Q: The target is a DUF6922 domain-containing protein from the Microgenomates group.

Target sequence: MSNQTLPEYVTKYFWGDDLSQLSLENNESYIVQTILNIGDQQAVKWLLSAVDRSSIINRLPQLKLTPQSANFWNIYLS

Starting nanobody: QVKLEESGGGLVQAGGSLRLSCAASGRTDSIYEVGWFRQTPGKERELVAAINYSNGRIHYADSVKGRFTISRDNAKSTVYLQMNSLKPEDTAVYYCAALLFGDSYEYWGPGTQVTVSS

Backbone model:
């Protein structure tokens, strides 16, 4: 899974970004944070297929999430 | 949920300036991103400028870079679009839109008309 073309159902959440510069290789924490905060089921499903669960779990404490969201995702992903 | 309302549109001569306001009410402390979009008849809405509240990033469409500035006033829950050096091509209905923490729904204002005469 080295092809990092983000699908349109993911990129629609990134209004503040130049999409030509947005990639998992360079922006993993930011992409994870965004999808966990505002992504729909399809975007979340993509995220879980594209990024290791352990990587997401390890990032949770550093992400800007509400306490409720952080608790939900920590439980859901463990 | 959030309610958005645009203001500041109108008729202006080419080379002039307008300042649009997007006033937000409701769950305004949950806003993740705000964007300004515009639409002309027969065309799709296009992103003009956006600001991400989580990291402060700002993006402008190439067609408006150097002429438009997006900014926010958190105390008033308002996002502004300062539009300078206006061209007839900027004529459109301008919409503000928001994405909120914990919500994948797009919230949209009703839009405000901007008309730039030559």

A: All structures and binding outcomes here are computed predictions, not measurements.

Q: With each chain numbered sequentially, does the binder pair Glu33Gln and Ser54Ala improve recognition of the target?

A: No, predicted recognition worsens, so the starting design remains the baseline. In CDR1, the new glutamine keeps the hydrogen bond to target Trp15's backbone, adds one to target Lys12's backbone and removes a negative charge near target Asp17. In CDR2, however, Ala54 loses the backbone hydrogen bond to target Lys64, and binder Tyr32 and Leu99 also lose contacts. Neither substitution can be blamed alone.

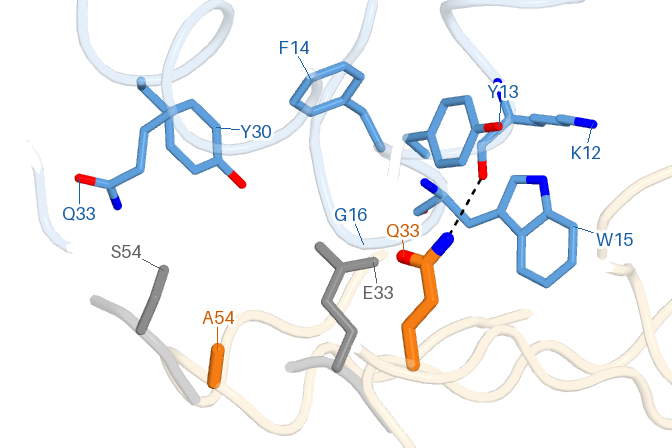
Glu33Gln and Ser54Ala, with old side chains gray, new ones orange, and target residues including Lys12, Trp15 and Gln33 blue. Here and below, any dashes link polar atoms that lie close in one sampled model; some don't hold up in repeat predictions, and the text doesn't count them.

Q: Does Tyr32Asn undermine what the baseline does well?

A: Yes, predicted binding falls sharply. Binder Tyr32 in CDR1 hydrogen-bonds to target Gln33 and Thr34 and rests against Thr34, Asn37 and Ile38 on that helix. The variant has no reliable placement, perhaps because asparagine cannot cover this surface.

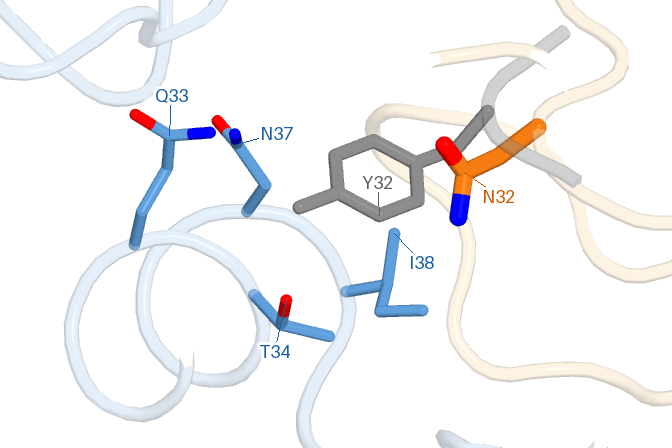
Tyr32Asn beside target Gln33, Thr34, Asn37 and Ile38.

Q: Does Ala50Trp weaken or strengthen the binder's grip?

A: It greatly weakens the predicted grip. Binder Ala50 in CDR2 touches target Trp15, as do framework residues Phe37 and Leu47. No convincing complex emerges, and the added bulk probably takes space that Trp15 needs.

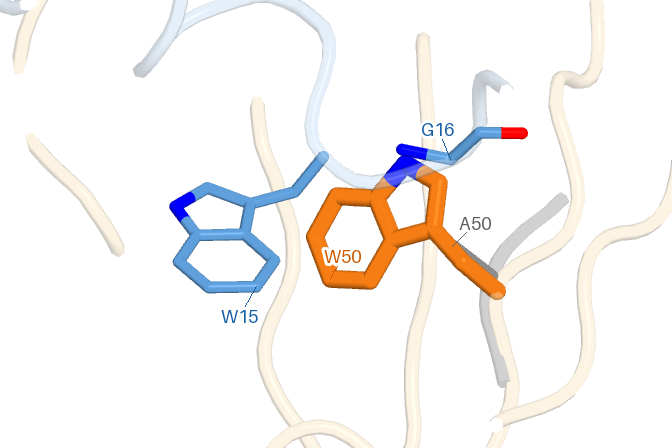
Ala50Trp beside target Trp15 and Gly16.

Q: Do Glu33Gln and Leu99Asp together improve recognition?

A: No, modelled recognition is far worse, with no dependable binding arrangement. Binder Leu99 in CDR3 lies against target Tyr13, Trp15 and Ile38. Burying a charge there is probably costly, though this round does not isolate that substitution.

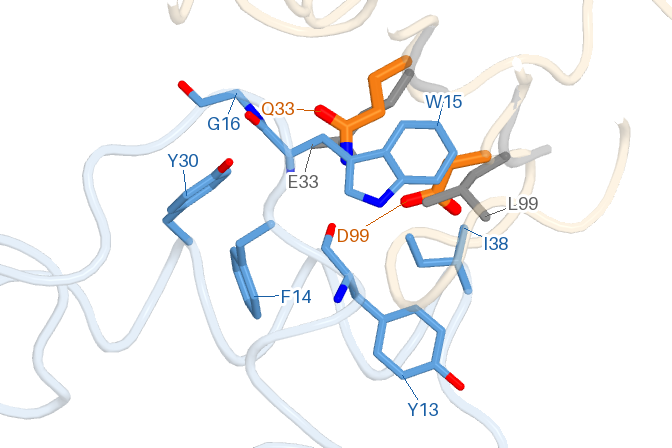
Glu33Gln and Leu99Asp overlaid on the earlier pose, near target Tyr13, Trp15 and Ile38.

Q: Does Tyr32Gln undermine the baseline?

A: Yes, severely in the prediction, which leaves the binder's position uncertain. Glutamine reaches farther than asparagine, but presumably still cannot replace a ring lying against the target helix.

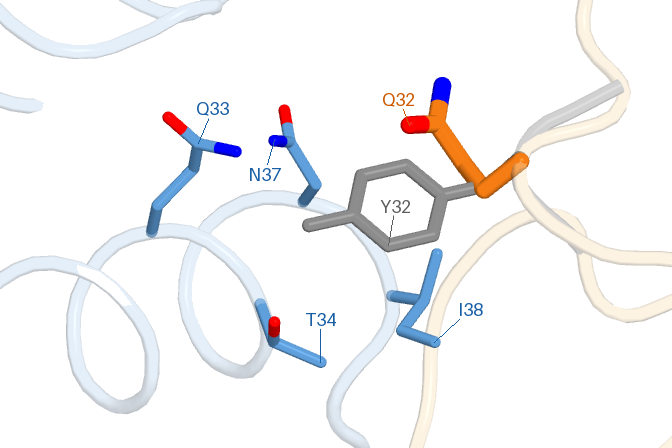
Tyr32Gln overlaid on the earlier pose, near target Gln33, Thr34 and Ile38.

Q: Does Ser54Lys loosen or tighten the grip?

A: It loosens the expected grip greatly. Binder Ser54 makes a backbone hydrogen bond with target Lys64, so a lysine here might meet charge repulsion, but the variant's structure is too uncertain to tell.

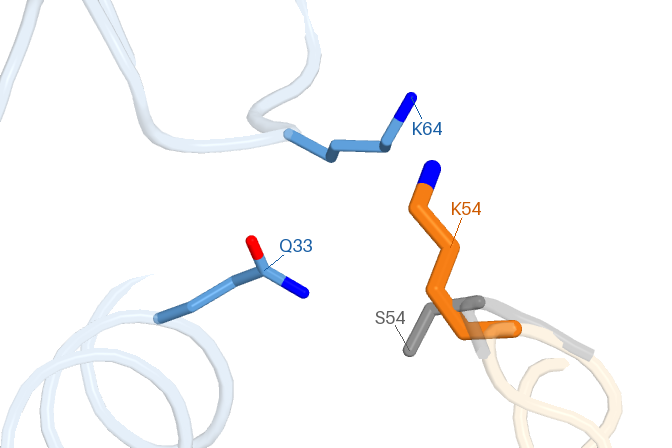
Ser54Lys beside target Gln33 and Lys64.

Q: Does Glu33Leu give better recognition?

A: No, predicted recognition drops steeply, and no trustworthy complex forms. Leucine removes the charge near target Asp17, but its side chain cannot hydrogen-bond to target Trp15's backbone, which may matter more.

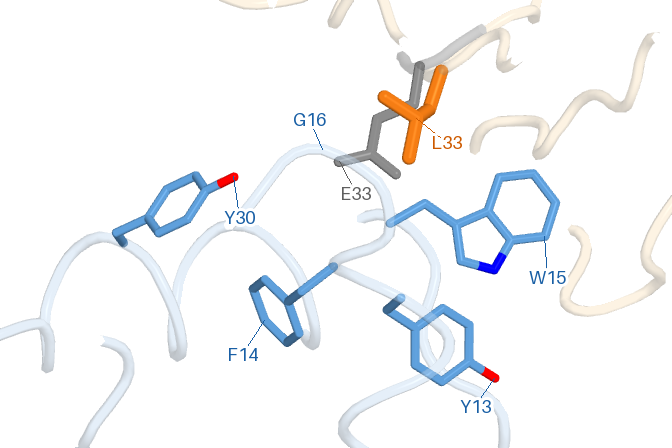
Glu33Leu beside target Tyr13, Trp15 and Gly16.

Q: Do Leu99Trp and Ser104Val undercut the baseline?

A: Yes, predicted binding is much poorer, with no settled placement. In the baseline, binder Leu99 meets the hydrophobic patch around target Trp15, and binder Ser104 touches target Asp40. Tryptophan may be too large, or valine may suit an acidic neighbour poorly; their effects cannot be separated.

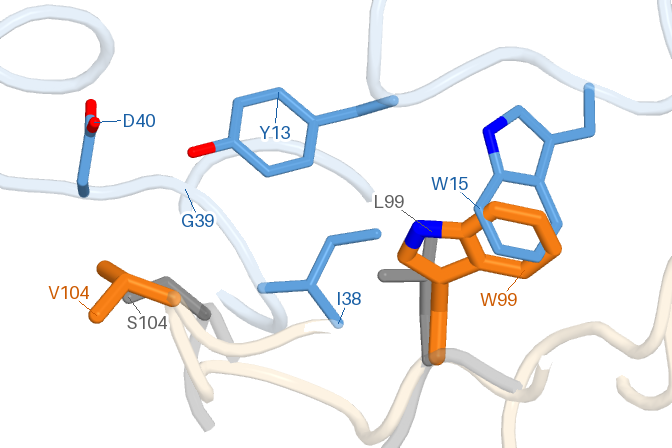
Leu99Trp and Ser104Val overlaid on the earlier pose, near target Trp15, Ile38 and Asp40.

Q: Is the grip weaker or stronger with Ser54Tyr?

A: It is predicted to be weaker. Tyrosine hydrogen-bonds to target Gln33 and leans on Gln33 and Lys64, while binder Glu33 gains a bond to target Gly16's backbone. But the backbone bond to Lys64 disappears and binder Tyr32 leaves target Asn37, losses that may outweigh the gains.

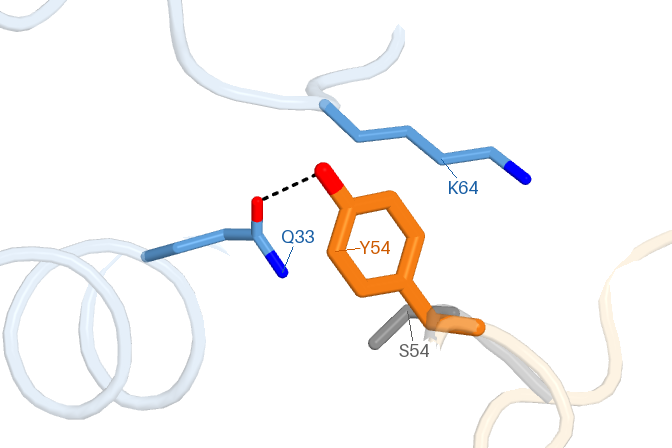
Ser54Tyr beside target Gln33 and Lys64.

Q: Does Tyr32Thr improve recognition?

A: No, computed recognition is far worse, and the binder cannot be placed reliably. Threonine retains a hydroxyl but, like asparagine and glutamine, lacks the ring, suggesting that the target helix needs tyrosine's reach and broad surface.

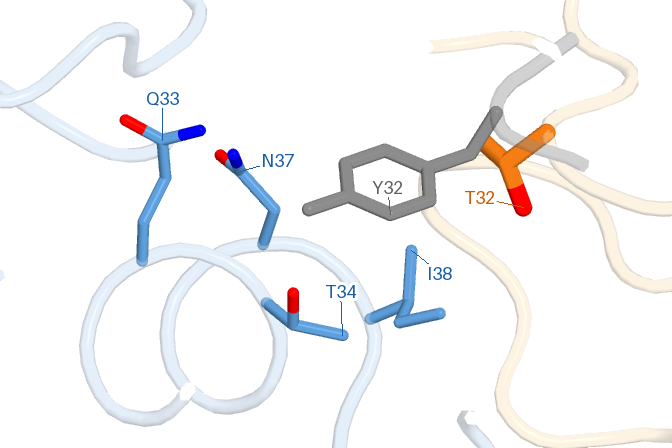
Tyr32Thr beside target Gln33, Thr34, Asn37 and Ile38.

Q: Does Val34Ala undermine the baseline's strengths?

A: No, it builds on them, improving predicted binding, and joins the baseline. This CDR1 position only grazes target Trp15 with either side chain. Elsewhere, binder Asp103 gains a backbone-to-backbone hydrogen bond with target Asn37, so the smaller residue may act indirectly by letting CDR3 settle differently.

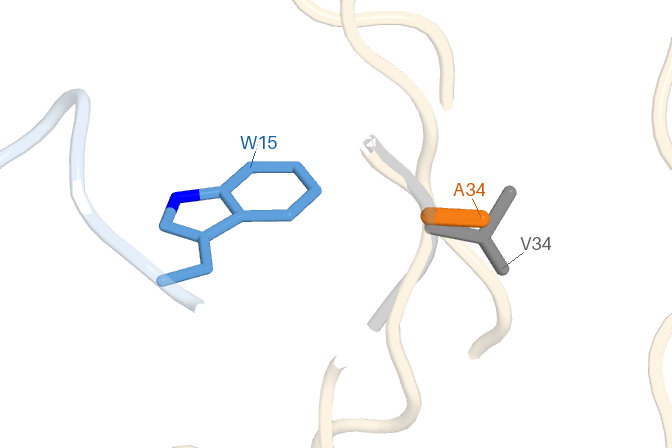
Val34Ala near target Trp15.

Q: Do Phe101Tyr and Tyr105Asp weaken or strengthen the grip?

A: They strengthen the modelled grip, and both CDR3 substitutions are carried forward. Either ring at 101 rests on target Asn37 and Thr66, and neither residue at 105 makes lasting target contact. Binder Glu106 regains a contact with target Trp15 seen in the starting design, but the contacts do not reveal which substitution helps.

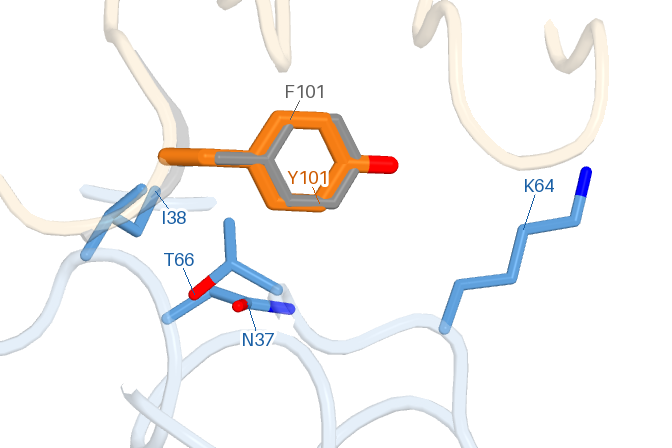
Phe101Tyr beside target Asn37, Lys64 and Thr66.

Q: Does Glu33Asp confer better recognition?

A: No, predicted recognition worsens greatly. Aspartate loses the hydrogen bond to target Trp15's backbone and only brushes Tyr13, Trp15 and Gly16, probably because it is too short. Binder Ser54 also loses the baseline's hydrogen bond to target Gln33, and binder Arg57 leaves target Tyr30.

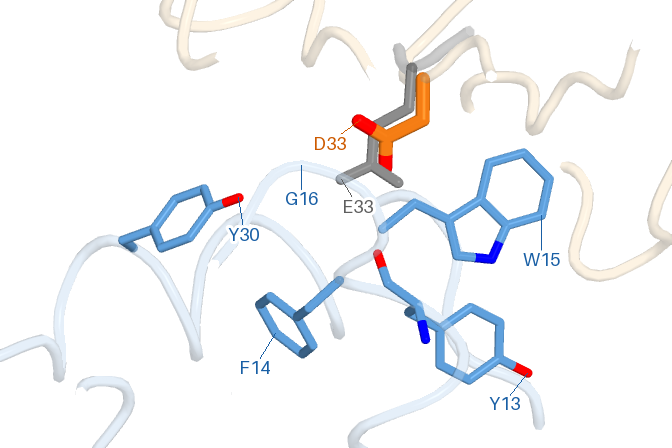
Glu33Asp beside target Tyr13, Trp15 and Gly16.

Q: Does Ser54Asp set the baseline back?

A: Yes, a long way in predicted binding. Aspartate keeps the hydrogen bond to target Gln33 but loses the backbone bond to target Lys64, as alanine and tyrosine do. Binder Tyr32 also loses its bond to target Gln33.

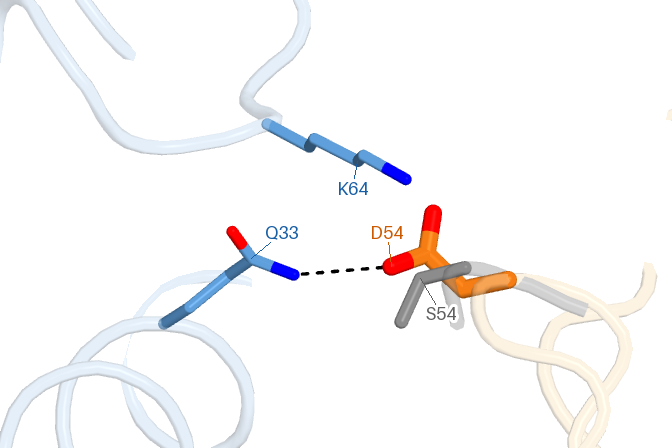
Ser54Asp beside target Gln33 and Lys64.

Q: Does Leu99Phe loosen or tighten the grip?

A: It tightens the predicted grip and enters the baseline. Phenylalanine touches the same target residues, Tyr13, Trp15 and Ile38. Its flat ring plausibly fills this patch better than leucine, without aspartate's charge or tryptophan's bulk.

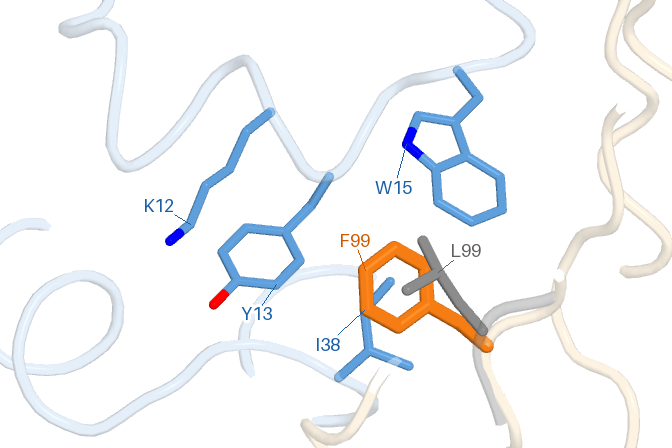
Leu99Phe beside target Tyr13, Trp15 and Ile38.

Q: Do Ser54Asp and Ala97Ser improve recognition?

A: No, expected recognition is much worse. Binder Asp54 trades the backbone bond to target Lys64 for a salt bridge, while Ser97 in CDR3 touches target Trp15 as alanine does. Binder Arg57 and His59 lose contact with target Tyr30 and Asp18, respectively. Ser54Asp is damaging alone, so Ala97Ser's share is unclear.

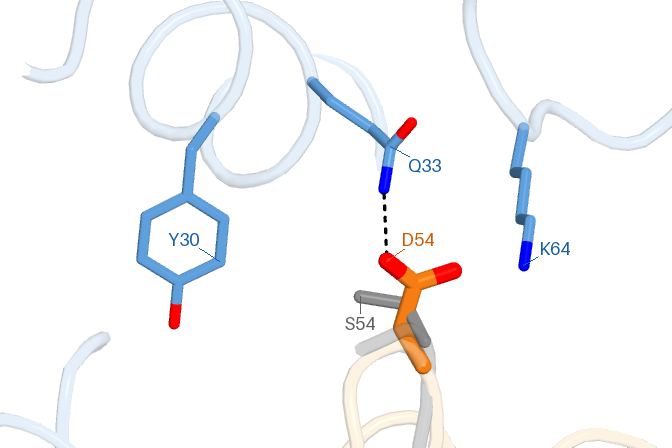
Ser54Asp beside target Tyr30, Gln33 and Lys64.

Q: Does Asn55Tyr undermine the baseline?

A: No, it roughly keeps pace in predicted binding, but is not retained. Binder Asn55 in CDR2 only skims target Tyr30, whereas tyrosine bonds to its backbone and lies against target Tyr30 and Gln33. Binder Tyr32 adds a bond to target Thr34's backbone. However, binder Asn52 and Asp103 lose their respective bonds to target Tyr30 and Asn37, which may cancel the gains.

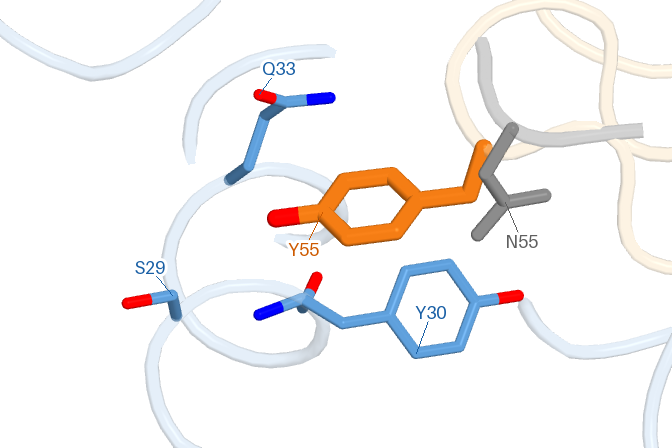
Asn55Tyr beside target Ser29, Tyr30 and Gln33.

Q: Which design is best overall?

A: The one carrying Val34Ala, Leu99Phe, Phe101Tyr and Tyr105Asp. It is predicted to bind far better than the start, with a confidently modelled interface.

Final sequence: QVKLEESGGGLVQAGGSLRLSCAASGRTDSIYEAGWFRQTPGKERELVAAINYSNGRIHYADSVKGRFTISRDNAKSTVYLQMNSLKPEDTAVYYCAAFLYGDSDEYWGPGTQVTVSS

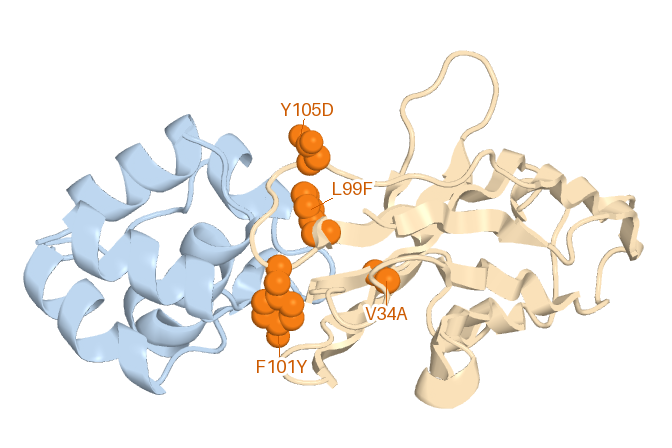
The final complex, with the target pale blue, the binder pale orange and side chains that differ from the start as orange spheres.

Q: What does this target want from a binder?

A: The predictions favor enclosing target Trp15 with binder Phe37, Leu47, Ala50, Ala97, Phe99 and Glu106, while Glu33 reaches its backbone. On the target helix, they favor binder Tyr32's ring and hydroxyl, plus backbone bonds from Gly102 and Asp103 to target Asn37. In CDR2, Ser54 bonds to target Gln33 and Lys64, Asn52 bonds to target Tyr30, and Arg57 pairs with target Asp17. Binder Ala34 and the Tyr101 and Asp105 pair are favored for less clear reasons.

They disfavor smaller polar residues at binder position 32, tryptophan's bulk at 50, a shorter or nonpolar side chain at 33, and charged or bulky replacements at 54. At 99 they prefer phenylalanine's hydrophobic ring, while aspartate and tryptophan appear only in pairs that fare poorly.